Interviewer: The target is a bacterial MoaD/ThiS family protein.

Target sequence: MAKVWIPSLLRGLTGGLAEVQADGVTVRQVIEDLDRRYPGIAARLIEADHDRLKPNLTLVVDGVNSKQGLRHPVSETSEIHFVPAMSGGNRVEEGGGHVGATSQRA

Starting minibinder: MSAREVRRKALAMAEEILADYEAGKLDNADLERRKEELRAFLLEHPDALKPAAFMMLGVVKAASRGKMSPAETKRRSREIVKELREDAAQ

This is the structural model for those sequences.
């Protein structure tokens, strides 16, 4: 099984574990297996459409910054790191929770 | 330890690995020990981690298993140390 490093913000879902194991031959399959073991973790790692990783995560697999995302191949000896990226300098401070992109419905 | 100090320490560890590797001082068992030291340090400092540190961990692992040529190991490690240096300067 591949080794998966869990970002500190998500360790409440793994019972505090920083490193867990999961089966799969792609990153997608590994995340699906993680969600079976730790319900709710997939929703924190991939977008609701299940097509891509959360945009604030950088994926490193076996020392490679992944360009393939969910399609990246995984082997039995792989080590997978989900690394939170800090936003650039344009991030506004969150003052009231949902400061939506659109404030009005048609 | 501040995030900046963590990044400086990760840089120092990577620089020592690269220097000793270029000098021909590290066999596969040595590389495995250096990999484990780096891994333990990164696990203890999750909030300060940037991708370059995990890339270095992977290069050292690949070299220790004979999966990466010495020339490629040196080339990739030099690039990663440059990134770590930039990370530590911020």
């Amino acid at each position: 099984m591949a080794k998966v490093w869990i970002p500190s913000l998500l360790r409440g879902l793994t019972g505090g574990l920083a490193e867990v194991q999961a089966d799969g031959v792609t990153v997608r399959q590994v995340i699906e297996d993680l969600d079976r073991r730790y319900p709710g973790i997939a929703a924190r790692l991939i977008e609701a459409d299940h097509d891509r990783l959360k945009p604030n995560l950088t994926l490193v697999v076996d020392g490679v910054n992944s360009k393939q995302g969910l399609r990246h191949p995984v082997s039995e000896t792989s080590e997978i790191h989900f690394v939170p990226a800090m936003s650039g300098g344009n991030r506004v401070e969150e003052g009231g929770g949902h400061v939506g992109a659109t404030s009005q419905r048609a | 330890m501040s995030a900046r100090e963590v990044r400086r320490k990760a840089l120092a560890m990577a620089e020592e690995i690269l220097a000793d590797y270029e000098a021909g001082k590290l066999d596969n068992a040595d590389l495995e020990r250096r990999k484990e030291e780096l891994r333990a340090f990164l696990l203890e400092h999750p909030d300060a981690l940037k991708p370059a540190a995990f890339m270095m961990l992977g290069v050292v692992k690949a070299a220790s298993r004979g999966k990466m040529s010495p020339a490629e190991t040196k080339r990739r490690s030099r690039e990663i140390v440059k990134e770590l240096r930039e990370d530590a300067a911020q």

All structures and effects on binding here are computed predictions, not measurements.

Binder F54 lies against target W5, V60, H81 and V83. In your opinion, does F54M push affinity up or down?

Designer: Far down, by prediction. No reliable pose emerges, perhaps because flexible methionine cannot replace a broad, flat ring.

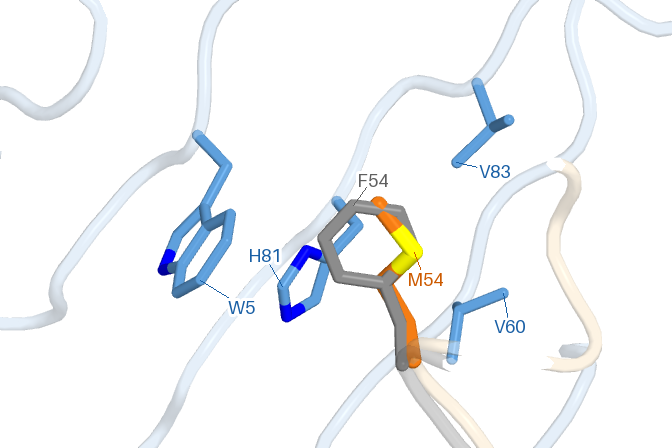
F54M, with the old side chain gray, the new one orange, and target W5, V60, H81 and V83 blue. In every panel, a dashed line is a polar contact in that particular model; a bond that most other predictions lack is treated as absent in the text.

Interviewer: How does F54Q, at the same spot, affect the favourability of binding?

Designer: It is predicted to fall steeply, leaving the binder's placement uncertain. A polar amide probably suits this largely hydrophobic patch poorly.

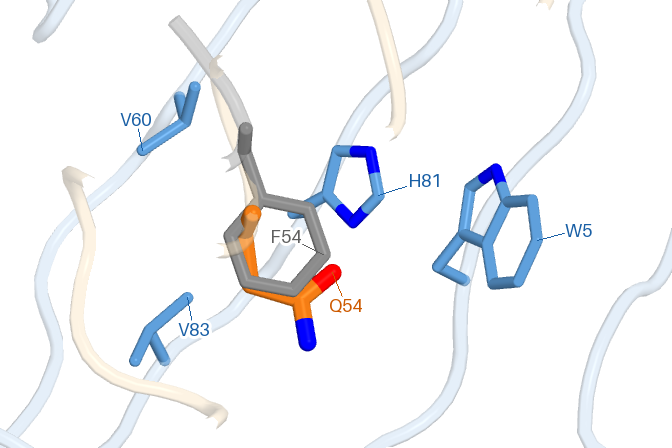
F54Q beside target W5, V60, H81 and V83.

Interviewer: Binder L42, in helix 2, touches target W5. Does L42F leave binding unchanged?

Designer: No, predicted binding improves, and this mutant becomes the parent. F42 keeps the contact, and binder L57 now reaches W5 too, suggesting a snugger fit around the tryptophan.

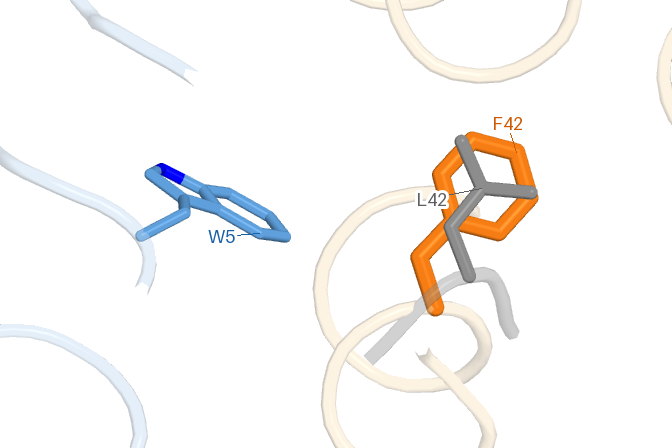
L42F beside target W5.

Interviewer: Binder P51 rests on target T58 and V83. Assuming P51V, is binding predicted to drop?

Designer: Yes, sharply, with no dependable pose. Proline's rigid ring may shape the start of helix 3 to fit the target.

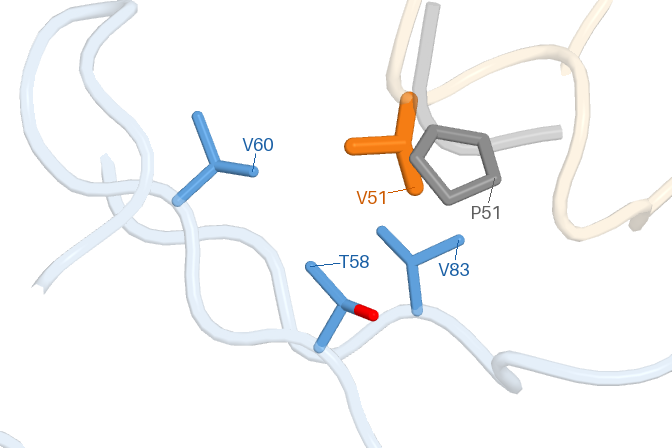
P51V beside target T58, V60 and V83.

Interviewer: Binder K50, in a loop, only grazes target V83. Would binding be better or worse after K50V?

Designer: Much worse, the prediction says, and the pose is unresolved. So faint a contact doesn't explain that, though valine might distort the loop.

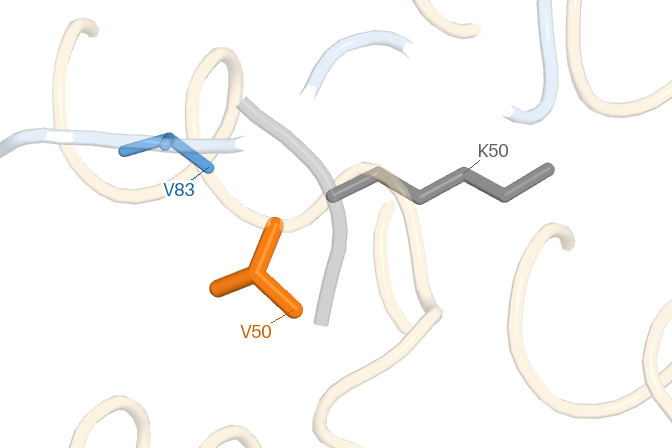
K50V beside target V83.

Interviewer: Binder P46, in helix 2, touches target R11. Briefly, how does P46W change binding?

Designer: It badly erodes predicted binding. Tryptophan meets target W5, I6 and P7 instead, but may be too bulky to sit comfortably there.

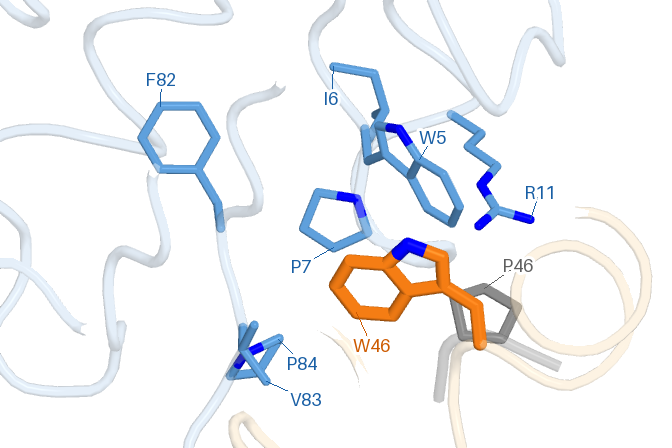
P46W beside target W5, I6, P7 and R11.

Interviewer: Back to binder F54, on the target's strands. Do you think F54V pushes affinity up or down?

Designer: Well down, as modelled. Valine keeps target V60, H81 and V83 but loses W5, so spanning the patch seems to need phenylalanine's size and shape.

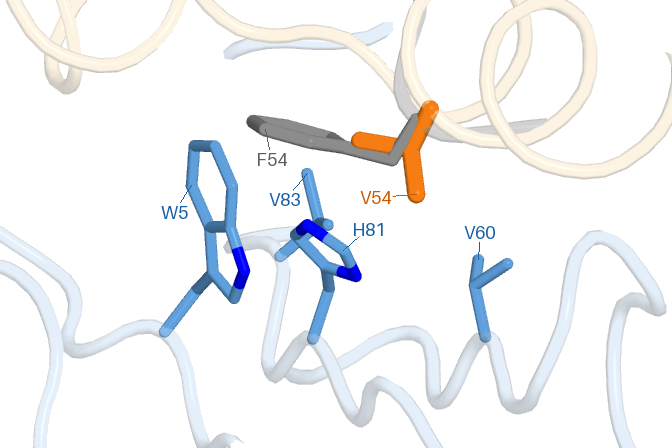
F54V beside target W5, V60, H81 and V83.

Interviewer: Binder L57, in helix 3, leans on target W5. How does L57Q affect the favourability of binding?

Designer: It is predicted to be about the same, so the parent stays. Glutamine hydrogen-bonds to target E79, possibly offsetting the W5 contact that it and binder R39 lose.

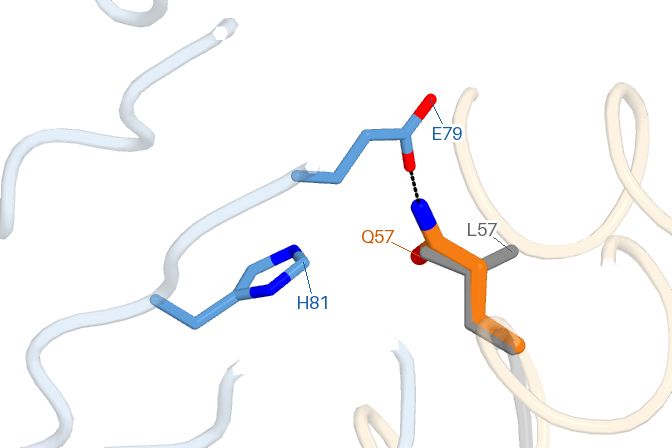
L57Q beside target E79 and H81, with the old binder laid onto the new pose.

Interviewer: Does L57V, replacing that same leucine, leave binding unchanged?

Designer: No, computed binding falls a long way. Valine loses target W5 and merely brushes E79, while binder R39 trades W5 for a salt bridge to E79. A short, beta-branched side chain probably lacks reach and suits the helix poorly.

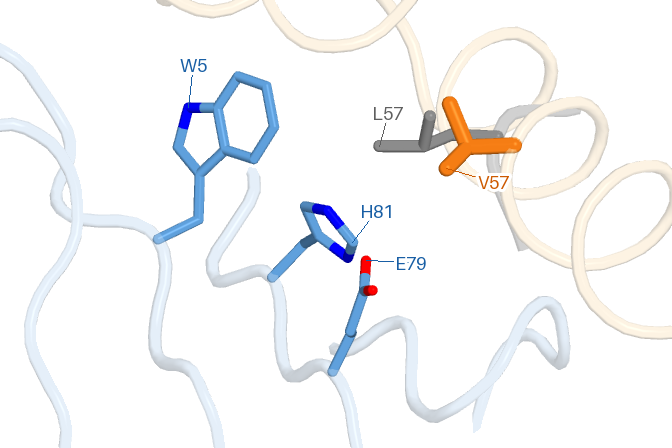
L57V beside target W5, E79 and H81.

Interviewer: Suppose P46L replaces the binder proline next to target R11. Is binding predicted to drop?

Designer: No, it's predicted to rise, giving a new parent. Leucine settles against target W5, and binder D47 against target S8. Covering more of W5 with moderate bulk may be what helps.

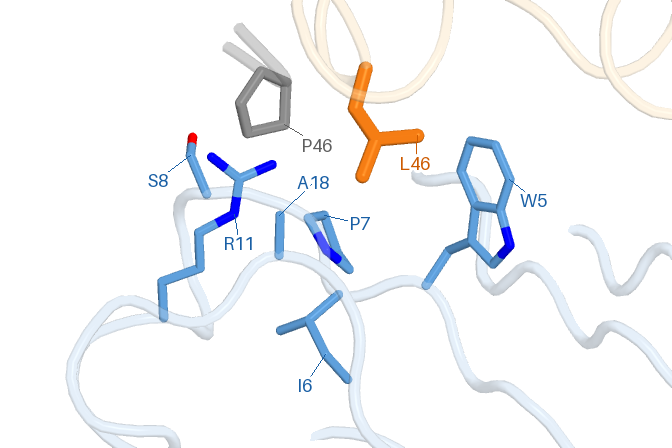
P46L beside target W5, S8 and R11.

Interviewer: Would this parent bind better or worse after P51V, which removes the proline by target T58 and V83?

Designer: Far worse again in the prediction, with no trustworthy pose. The proline seems to matter in both backgrounds.

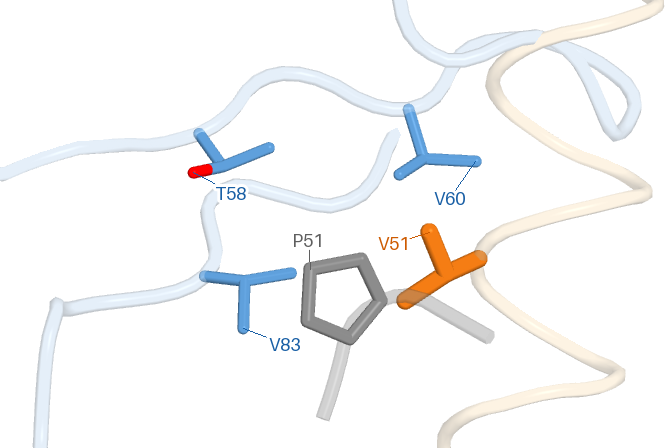
P51V laid onto the earlier design's pose, beside target T58, V60 and V83.

Interviewer: Binder F42 sits against target W5. What does F42Y do?

Designer: It leaves predicted binding roughly as is, and the parent keeps F42. Tyrosine also touches W5, so its hydroxyl appears tolerated without adding anything.

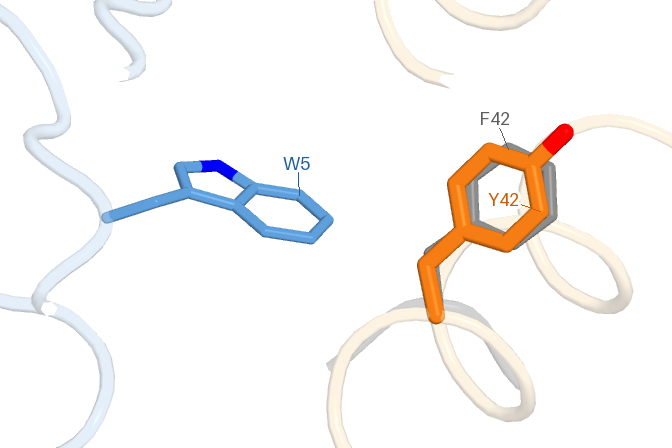
F42Y beside target W5.

Interviewer: Binder L46 contacts target W5. Would you expect L46E to push affinity up or down?

Designer: Down, by a large predicted margin. Glutamate hydrogen-bonds to target S8 and forms a salt bridge with R11, but leaves W5. Binder D47 also loses its packing on S8 and its bond to that backbone, and binder F54 loses target V60. The new polar contacts apparently cost more than they bring.

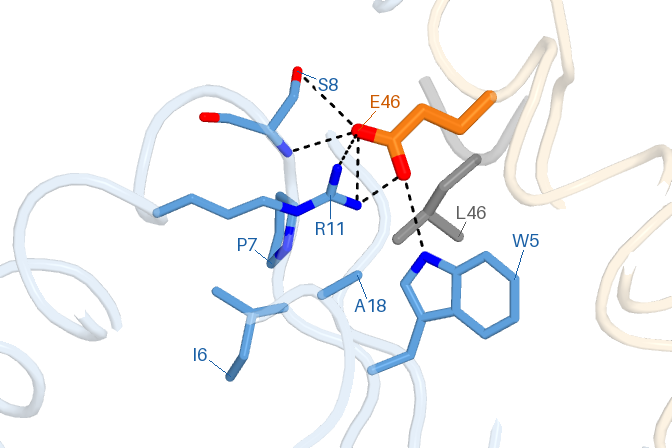
L46E beside target W5, S8 and R11.

Interviewer: Binder R39, in helix 2, touches target W5, forms salt bridges with E19 and E79, and lies near the like-charged K3. How does R39I affect the favourability of binding?

Designer: It goes down heavily, as computed. Isoleucine retains only W5. Losing the salt bridges with nothing in return may hurt, as may beta-branching in a helix.

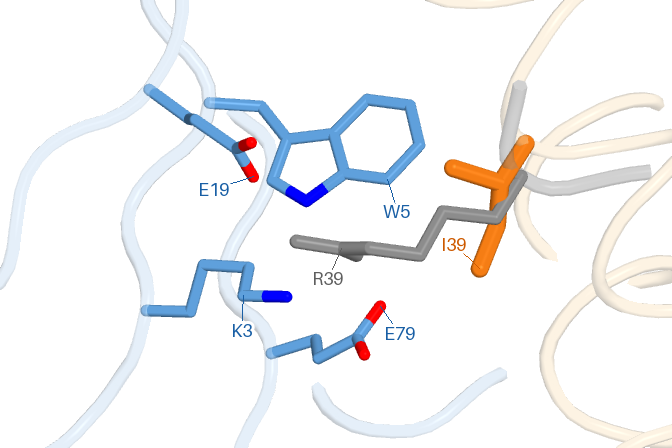
R39I beside target K3, W5, E19 and E79.

Interviewer: Binder L43, a helical turn along, also meets target W5. Does L43W leave binding unchanged?

Designer: No, predicted binding is far weaker. The binder has no convincing placement, perhaps because the large indole crowds the interface.

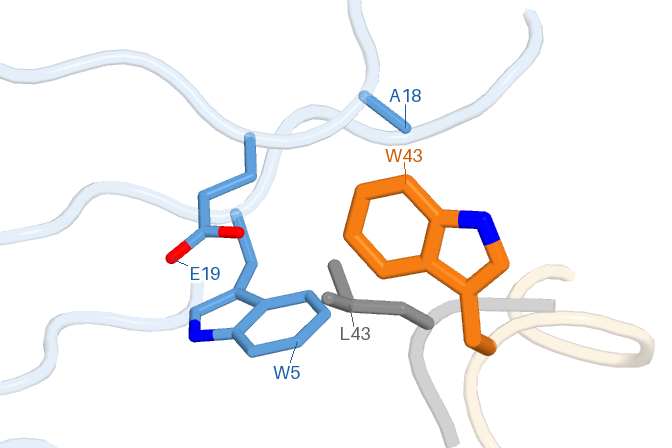
L43W beside target W5, A18 and E19.

Interviewer: Assume L46Q, swapping a binder leucine that lies on target W5. Is binding predicted to drop?

Designer: No, it's predicted to rise greatly, and this mutant becomes the parent. Glutamine keeps W5 and hydrogen-bonds to the backbone of target I6. A longer, slender, uncharged side chain seems to fit here.

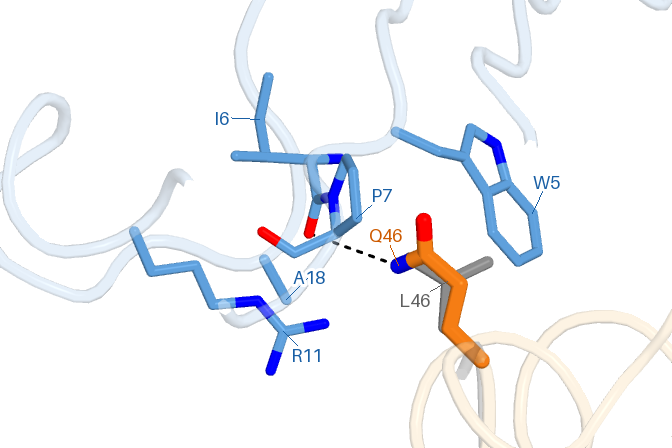
L46Q beside target W5, I6 and A18.

Interviewer: With binder Q46 engaging target W5 and I6, would binding be better or worse after Q46M?

Designer: Neither, it is expected to be similar, so Q46 stays. Methionine nestles against target W5, I6 and A18, suggesting that packing can stand in for the hydrogen bond.

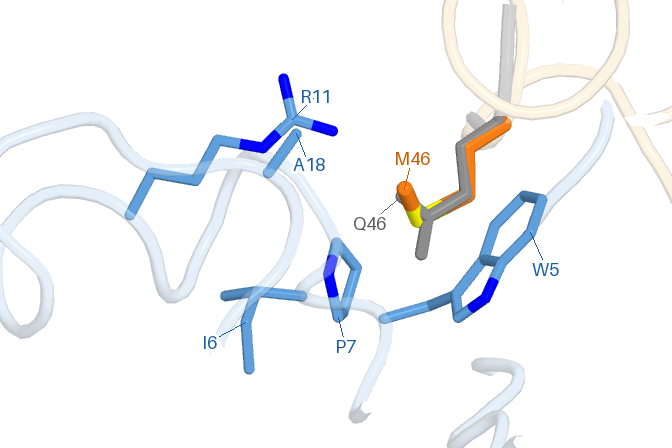
Q46M beside target W5, I6 and A18.

Interviewer: Binder L43 now touches target W5, A18 and E19. Briefly, how does the substitution L43E change binding?

Designer: It severely weakens modelled binding. Glutamate still reaches W5, but loses A18 and puts a negative charge near E19, which probably repels it.

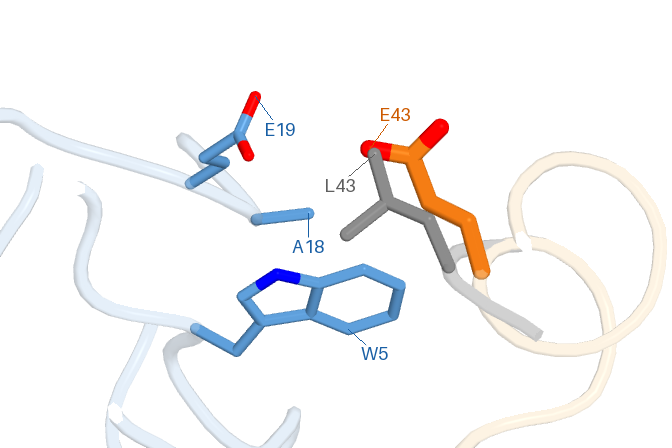
L43E beside target W5, A18 and E19.

Interviewer: Binder R39 still pairs with target E19 and E79. In your view, does R39N push affinity up or down?

Designer: Neither, the prediction suggests, so the parent stands. Asparagine keeps only target W5, but binder K35 takes up a salt bridge to E79, near target K3. That may compensate, and arginine itself appears dispensable.

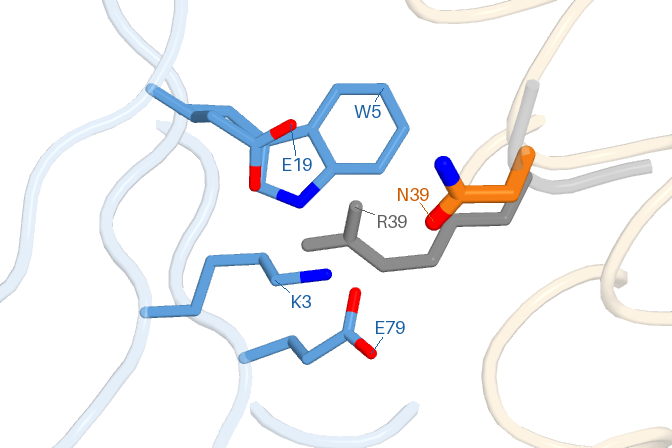
R39N beside target K3, W5, E19 and E79.

Interviewer: Which design comes out best overall?

Designer: The one carrying L42F and P46Q, the latter reached by way of leucine. It is predicted to bind far better than the start, with a confidently modelled interface.

Final sequence: MSAREVRRKALAMAEEILADYEAGKLDNADLERRKEELRAFFLEHQDALKPAAFMMLGVVKAASRGKMSPAETKRRSREIVKELREDAAQ

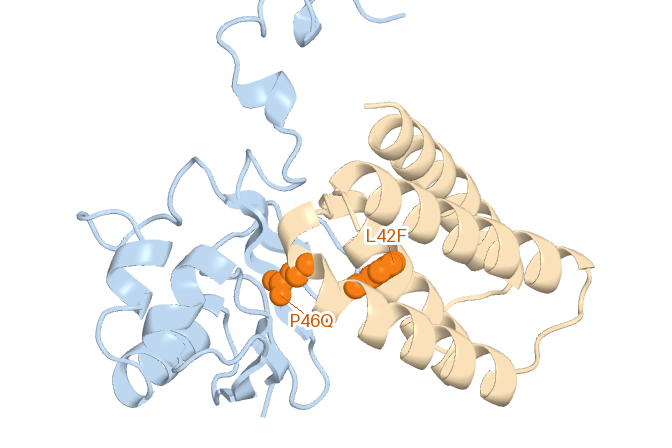
The final complex, with the target pale blue, the binder pale orange, and the L42F and P46Q side chains as orange spheres.

Interviewer: What does this target want from a binder?

Designer: The predictions favour surrounding target W5 with side chains from binder helices 2 and 3. That means phenylalanine or tyrosine at binder position 42, leucine at 43, and slender, neutral glutamine or methionine at 46. They favour keeping binder F54 across target W5, V60, H81 and V83, along with K50 and P51 leading into helix 3.

Near the target's acidic E19 and E79 there is more freedom. Binder position 57 accepts leucine or glutamine, and 39 accepts arginine or asparagine, the latter perhaps because a nearby lysine supplies the charge.

The predictions disfavour tryptophan or glutamate at binder positions 43 and 46, methionine or glutamine at 54, isoleucine at 39, and valine at 50, 51, 54 or 57. A new salt bridge seems a poor bargain when it comes at the expense of packing around target W5.